Q: How does a small helical binder grip a site where charged arginines lie among prolines and other nonpolar side chains? The target is a DUF2255 family protein.

Target sequence: MTPTTSPGTPTPPQRDGAAAGAGWSSTDLDRLGSAGELRIASRRADGSLRPFVIIWVTRVDDAIYVRSAHGVDNPWYRRALASGRGRISAGGVERDVRFEVPDASVHEAIDTASHAKYDRYGPGPVGAITGPHAWPATLRLVRGGLVD

Starting minibinder: MEFEWSAAILEALLRLIRLAENNPDEASEDEIEEAFAEFQEAVSDDDYDGLGLVFEAAYDIYMYALDLR

A model of the two together, with the target as the first chain:
């Protein structure tokens, strides 16, 4: 028995900056922050996973964020927001997660970290996920929903 | 411009196009999502560099198939 995942009740944390992401270990944060791509899937109401899609992922402090490059109408974003639960795989980390709308104050830090991580791919792709137009399609990944 | 795409990318794109073509009543949302996921995996294997326009075209086909309508 090696419960590296947080045990505890998966009660959703508050949106007010409470330590909702307290479940990420420092190793998970390092690996997620360094991973070039993240596979993300939302869960259906019956608990099954939708197909994984491949997106970028950005770490800011002890939190992990993702953004839709195609805005709020992108199906993976809409479904993740609606269900609030899913799974991610990146950098050797595979975890159940909850999706939360981030605090509005974090968006510029997400922009800065995203530029630092991804500018090497040119201004087009990074521009799709940075700046005020991209902020509405942001989710924080909270380690939770530990059904196991 | 001399970019070469793998057979896997072309095959995945064709599957997505065919699902969109059959979509009116026969392609389920899950099948369309799986086809787009397969396209993304194929693109990921070949690097993102030369694929911006192809990815945007595939995304439009995917949205059309899902939307749907």
């Amino acid at each position: 028995m090696t419960p590296t995942t947080s045990p505890g009740t998966p009660t959703p944390p508050q949106r007010d900056g409470a330590a909702a992401g307290a479940g990420w270990s420092s190793t998970d944060l390092d690996r997620l922050g360094s991973a070039g791509e993240l596979r993300i899937a939302s869960r259906r109401a019956d608990g099954s996973l939708r197909p994984f899609v491949i997106i970028w992922v950005t770490r800011v402090d002890d939190a992990i964020y993702v953004r839709s490059a195609h805005g709020v109408d992108n199906p993976w974003y809409r479904r993740a927001l609606a269900s609030g639960r899913g799974r991610i795989s990146a950098g050797g980390v595979e975890r159940d997660v909850r999706f939360e709308v981030p605090d509005a104050s974090v968006h510029e830090a997400i922009d800065t970290a995203s530029h630092a991580k991804y500018d090497r791919y040119g201004p087009g792709p990074v521009g799709a996920i940075t700046g005020p137009h991209a902020w509405p399609a942001t989710l924080r990944l909270v380690r939770g929903g530990l059904v196991d | 411009m001399e970019f070469e795409w793998s057979a896997a990318i072309l095959e995945a794109l064709l599957r997505l196009i065919r699902l969109a073509e059959n979509n009116p009543d026969e392609a389920s949302e899950d099948e369309i999502e799986e086809a787009f996921a397969e396209f993304q995996e194929a693109v990921s294997d070949d690097d993102y560099d030369g694929l911006g326009l192809v990815f945007e075209a595939a995304y439009d086909i995917y949205m059309y198939a899902l939307d749907l309508r």

A: It has to reconcile charge pairing with close packing. Every structure and binding change discussed here is computed, not measured.

Q: Judge the binder's Tyr62→Ile variant: does predicted binding drop?

A: Yes, sharply. Tyr62, in helix 3, rests against target Pro75, and with isoleucine the binder has no reliable placement. Aromatic rings stack well on proline, which a branched side chain may be unable to imitate.

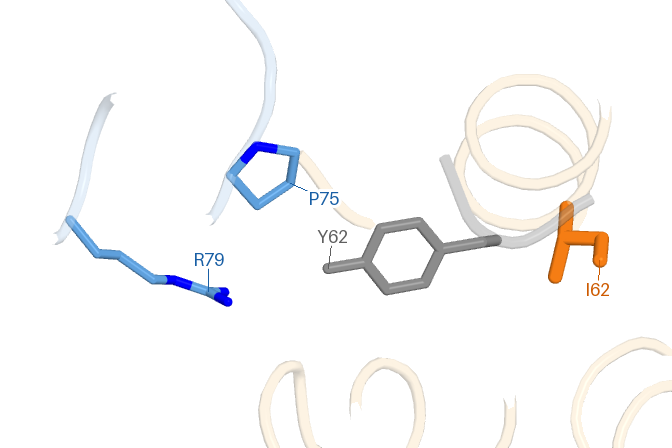
Binder Tyr62→Ile beside target Pro75 and Arg79, with the old side chain gray, the new one orange and target residues blue. The close-ups each come from a single predicted structure, whose polar contacts are dashed; the text counts only contacts that most of the models share.

Q: What's the verdict on Ser44→Arg, Asp47→Tyr, Phe55→Tyr and Tyr59→Trp?

A: Unfavorable: weaker predicted binding. In the parent sequence, the best design so far, Ser44 hydrogen-bonds to target Glu37, both rings meet target His70, and Tyr59 also reaches target Asn74. Asp47 has no steady partner. The variant's pose is uncertain, so crowding by larger side chains is only a guess.

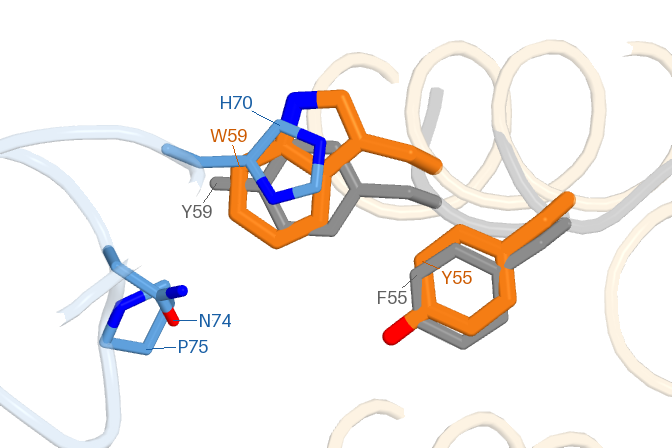
Tyr59→Trp and Phe55→Tyr with target His70, Asn74 and Pro75.

Q: Is binding lost with Asp30→Lys, Glu34→Arg, Tyr48→Arg and Tyr62→His?

A: Yes, modelled binding declines steeply, leaving no dependable pose. Originally, Asp30 forms a salt bridge with target Arg44, Glu34 and Tyr62 lean on target Pro51 and Pro75, and Tyr48 grazes target Trp56. Added positive charge plausibly repels this arginine-rich surface.

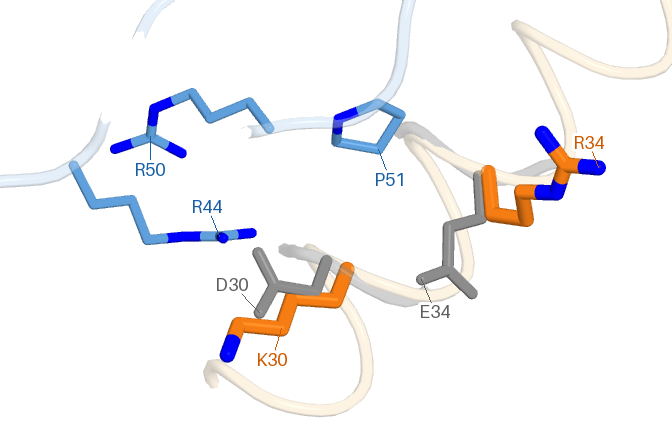
Asp30→Lys and Glu34→Arg with target Arg44, Arg50 and Pro51.

Q: Do Gln40→Tyr, Ser44→Tyr and Tyr59→Met undermine what the parent sequence does well?

A: Yes, severely, in the prediction. Gln40, in helix 2, lies against target Val53 and Ile54 and hydrogen-bonds to the latter's backbone. Tyrosine may not reproduce that geometry, but the contacts of Ser44 and Tyr59 are also at stake, and no clear pose emerges.

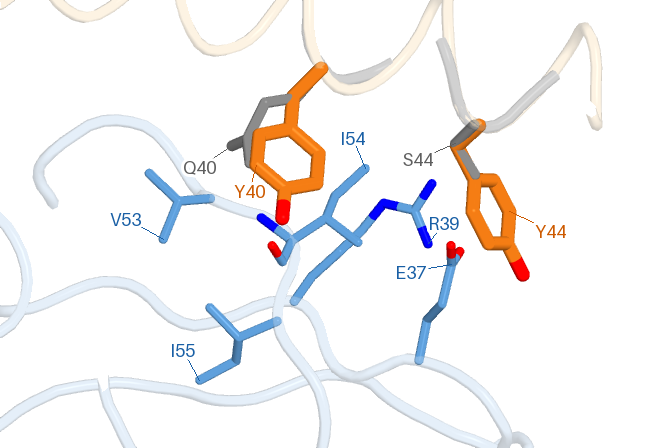
Gln40→Tyr and Ser44→Tyr with target Glu37, Arg39, Val53 and Ile54.

Q: Judge Glu33→Ile, Glu34→Met, Phe55→Asn and Leu66→Asp together: does binding drop?

A: Yes, a large drop is predicted, with no settled placement. Glu33 pairs with target Arg50 and Arg79, which isoleucine cannot do, while aspartate puts charge where Leu66 covers target Pro75. Either could hurt, as could the replacements facing target Pro51 and His70.

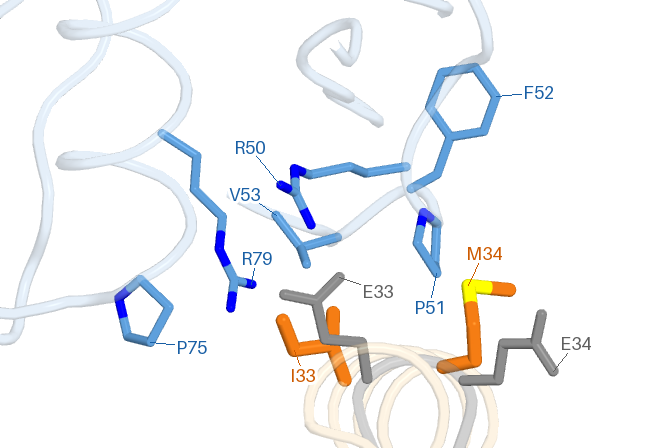
Glu33→Ile and Glu34→Met with target Arg50, Pro51 and Arg79.

Q: What's the verdict on Glu41→Met?

A: Unfavorable: computed binding weakens. Glu41, in helix 2, forms a salt bridge with target Arg39 and touches target Ile54. Methionine's contacts are unresolved, but it offers nonpolar surface without charge, suggesting that the salt bridge matters.

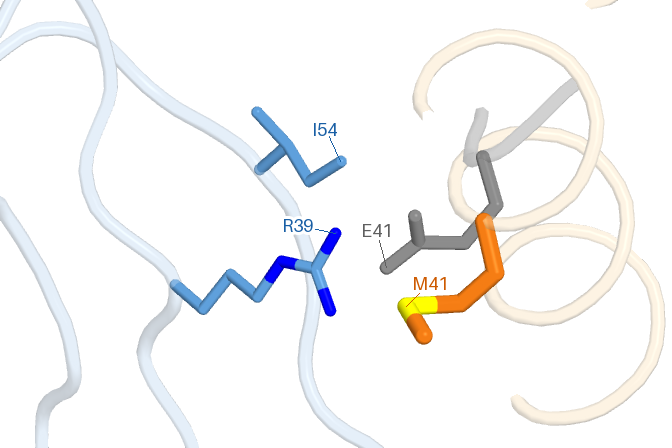
Glu41→Met with target Arg39 and Ile54.

Q: Is binding lost with Glu33→Val, Gln40→Val and Tyr59→Leu?

A: Yes, predicted binding falls a long way. This trial removes the acid between two target arginines, the amide that bonds to the target backbone, and the ring beside target His70. No trustworthy pose remains; these aliphatic replacements probably cannot do the same jobs.

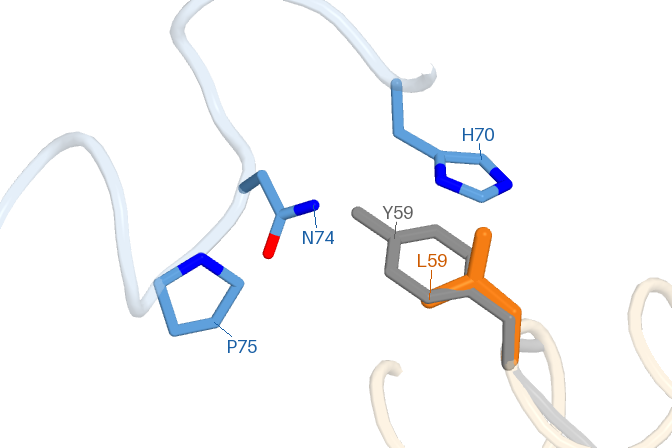
Tyr59→Leu with target His70, Asn74 and Pro75.

Q: Do Ala7→Lys, Asn23→Thr and Glu33→Asp undermine the parent sequence?

A: No, they build on it, improving predicted binding, and all three carry forward. Positions 7, in helix 1, and 23, in a loop, make no steady target contact before or after. The shorter Asp33 keeps the bridge to target Arg79 and contact with target Pro51, but loses the bridge to target Arg50. These contacts don't explain the gain.

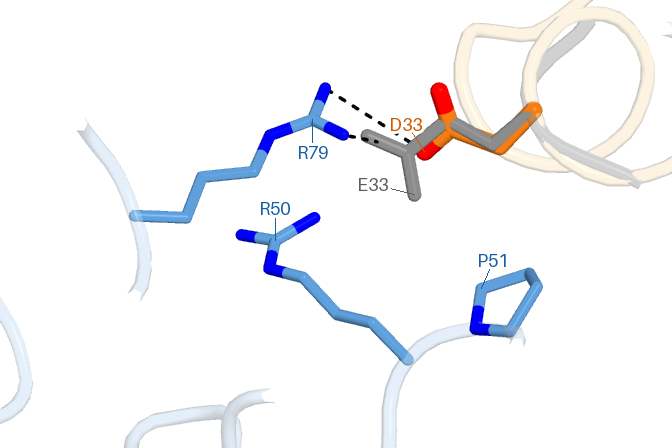
Glu33→Asp with target Arg50, Pro51 and Arg79.

Q: Judge Val43→Ala: does binding drop?

A: No, it holds about steady in the prediction. Neither side chain at this helix 2 position consistently meets the target, which fits the indifference. The mutation is not kept.

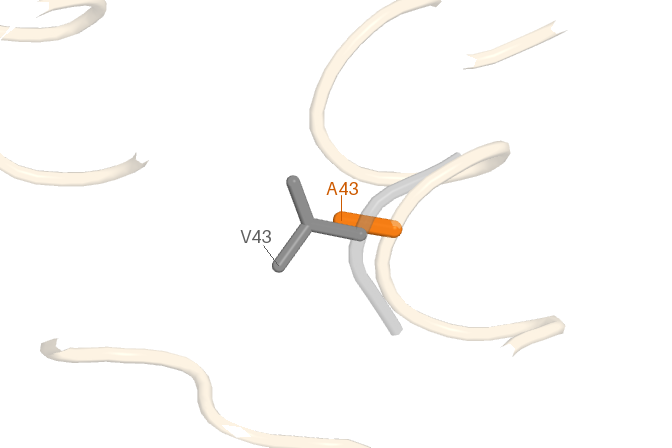
Val43→Ala, with no target residue close enough to draw.

Q: What's the verdict on Ala37→Val, Phe55→Trp, Tyr62→Asn and Leu66→Arg?

A: Unfavorable: much weaker modelled binding, and an unreliable pose. Ala37 only brushes target Pro51 and Phe52, and Phe55 meets target His70; both grow larger. Tyr62 and Leu66 give way to strongly polar residues, which may spoil the cover over target Pro75.

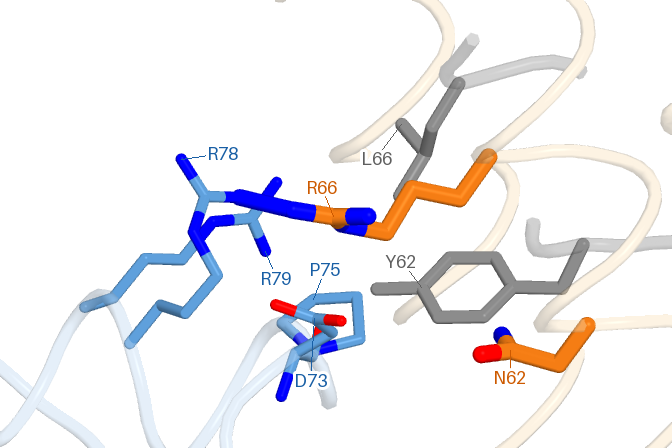
Leu66→Arg and Tyr62→Asn with target Asp73, Pro75, Arg78 and Arg79.

Q: Is binding lost with Ser44→Lys, Tyr59→His and Tyr62→Phe?

A: Yes, it is predicted to decline greatly. In this parent sequence, Ser44 skims target Glu37, Arg39 and Ile54, so lysine would face mixed charges. Histidine offers target His70 and Asn74 a smaller ring, and phenylalanine drops Tyr62's hydroxyl. Without a firm pose, the cause stays open.

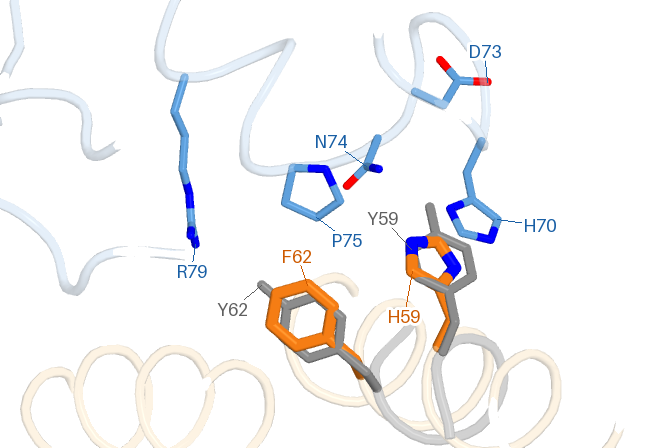
Tyr59→His and Tyr62→Phe with target His70, Asn74 and Pro75.

Q: Do Glu34→Val, Glu56→Gln, Tyr62→Val and Met63→Leu undermine the parent sequence?

A: Yes, predicted binding suffers badly. Glu34 touches target Pro51, Glu56 hydrogen-bonds to target His70, and Tyr62 and Met63 share target Pro75. The new contacts are uncertain, but losing a ring and two negative charges could both contribute.

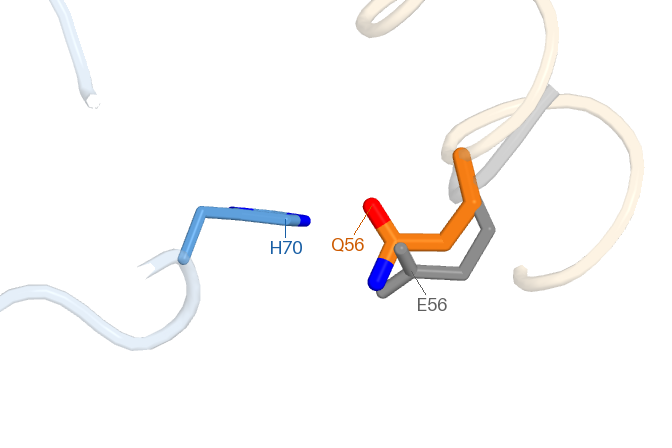
Glu56→Gln with target His70.

Q: Judge Asp49→Gly, Leu51→Ile, Leu53→Pro and Phe55→Met: does binding drop?

A: No, predicted binding climbs, and all four join the parent sequence. Loop positions 49 and 51 previously lack steady partners. Now the Gly49 backbone hydrogen-bonds to target Glu37, Ile51 nestles against target Trp56 and Pro125, and the Asp47 backbone bonds to target Tyr121. In helix 3, neither Pro53 nor Met55 holds a target contact, so Phe55's contact with target His70 is gone. Glycine and proline may reshape the loop, though no mutation can be credited alone.

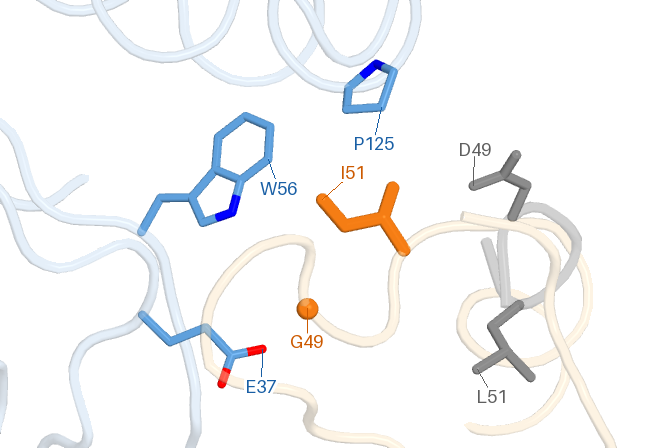
Leu51→Ile and Asp49→Gly with target Glu37, Trp56 and Pro125.

Q: What's the verdict on Gly50→Leu?

A: Favorable: stronger computed binding, so it is kept. Glycine makes no lasting contact from this loop position, whereas leucine lies against target Glu37 and Ile54. The added packing apparently outweighs two lost hydrogen bonds, from Ser44 to target Glu37 and from the Asp47 backbone to target Tyr121.

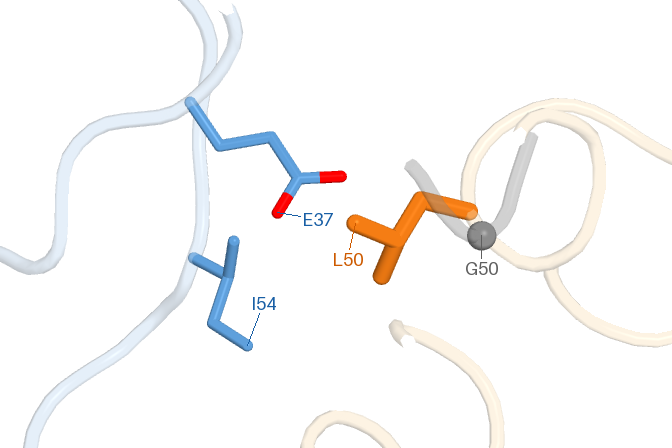
Gly50→Leu with target Glu37 and Ile54.

Q: Is binding lost with Asp33→Pro?

A: Yes, modelled binding declines sharply, and the placement becomes doubtful. Asp33 touches target Pro51 and pairs with target Arg79. Proline has neither the charge nor a backbone amide hydrogen, so it may distort helix 2 as well as removing the salt bridge.

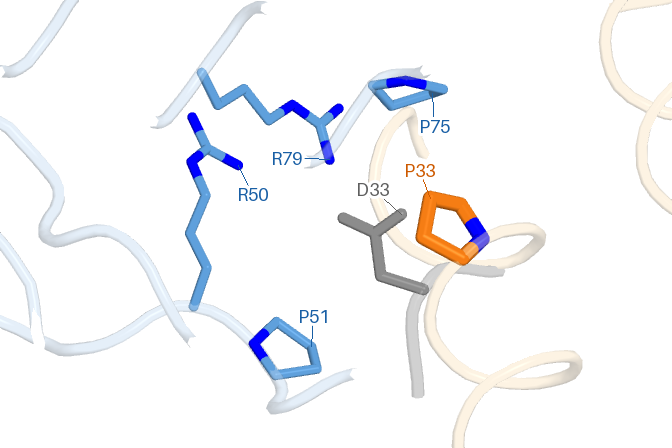
Asp33→Pro with target Arg50, Pro51, Pro75 and Arg79.

Q: Do Asp33→Asn, Gln40→Tyr, Ile51→Glu and Tyr62→Trp undermine the parent sequence?

A: Yes, far weaker binding is expected, with no convincing pose. Ile51 now sits against target Trp56, Tyr121 and Pro125, probably a poor home for glutamate's charge. The other mutations neutralize a partner of target Arg79, replace the amide bonded to target Ile54 and enlarge the ring on target Pro75, so blame cannot be separated.

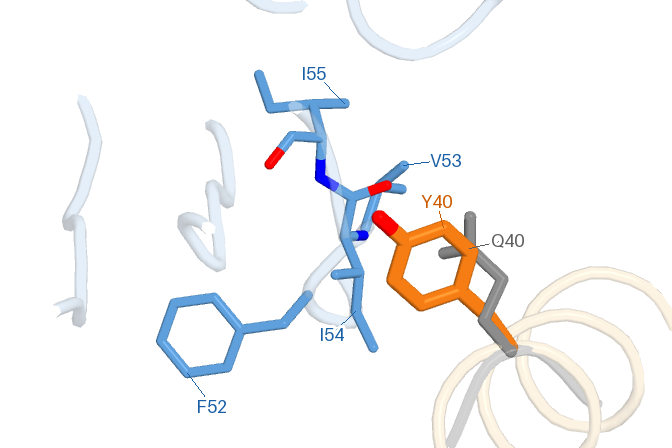
Gln40→Tyr with target Phe52, Val53, Ile54 and Ile55.

Q: Judge Asp33→Glu, Leu50→Val and Tyr62→Phe: does binding drop?

A: Yes, predicted binding drops heavily. Glu33 still meets target Pro51 and Arg79, and Phe62 still meets target Pro75, but Val50 loses leucine's hold on target Glu37 and Ile54. The binder shifts, and Ile51 leaves target Tyr121 and Pro125. New contacts from Asp30, Glu41 and Tyr48 to target Pro51, Ile54 and Glu37, respectively, don't compensate. Valine may be too short to anchor the loop, though this trial doesn't isolate it.

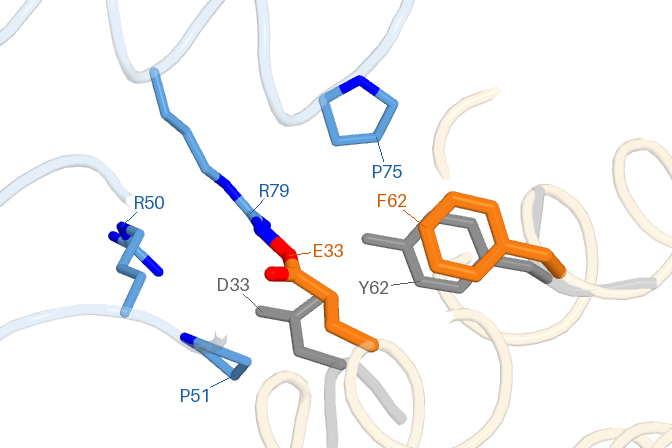
Asp33→Glu and Tyr62→Phe with target Arg50, Pro51, Pro75 and Arg79.

Q: Which design comes out best overall?

A: The one carrying Ala7→Lys, Asn23→Thr, Glu33→Asp, Asp49→Gly, Gly50→Leu, Leu51→Ile, Leu53→Pro and Phe55→Met. It is predicted to bind far better than the start, with a confidently modelled interface.

Its sequence is: MEFEWSKAILEALLRLIRLAENTPDEASEDEIDEAFAEFQEAVSDDDYGLIGPVMEAAYDIYMYALDLR

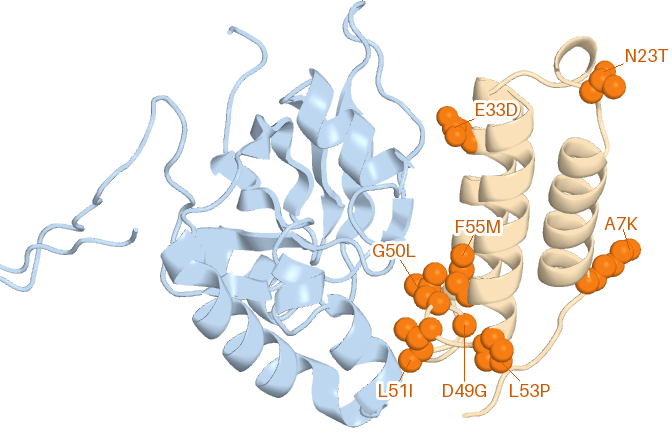
The whole final complex, with the target pale blue, the binder pale orange and side chains that differ from the start as orange spheres.

Q: What does this target want from a binder?

A: The predictions favor acids along helix 2: Glu29 and Asp33 for target Arg79, Asp30 for target Arg44, and Glu41 for target Arg39. Alongside them, Glu34 rests on target Pro51, and Gln40 offers an amide to the backbone of target Ile54.

In the loop, they favor hydrophobic side chains with enough reach: Leu50 against target Glu37 and Ile54, Ile51 against target Trp56, Tyr121 and Pro125, and Tyr48 against target Tyr121. On helix 3, Glu56 hydrogen-bonds to target His70, the Tyr59 ring covers target His70 and Asn74, and Tyr62, Met63 and Leu66 gather around target Pro75.

Single mutations argue against proline at binder position 33, methionine at 41 and isoleucine at 62. Combined mutations suggest, less firmly, avoiding positive charge opposite the arginines, charge on the nonpolar patches, a shorter side chain in place of Leu50, and replacement of Gln40 or Tyr59.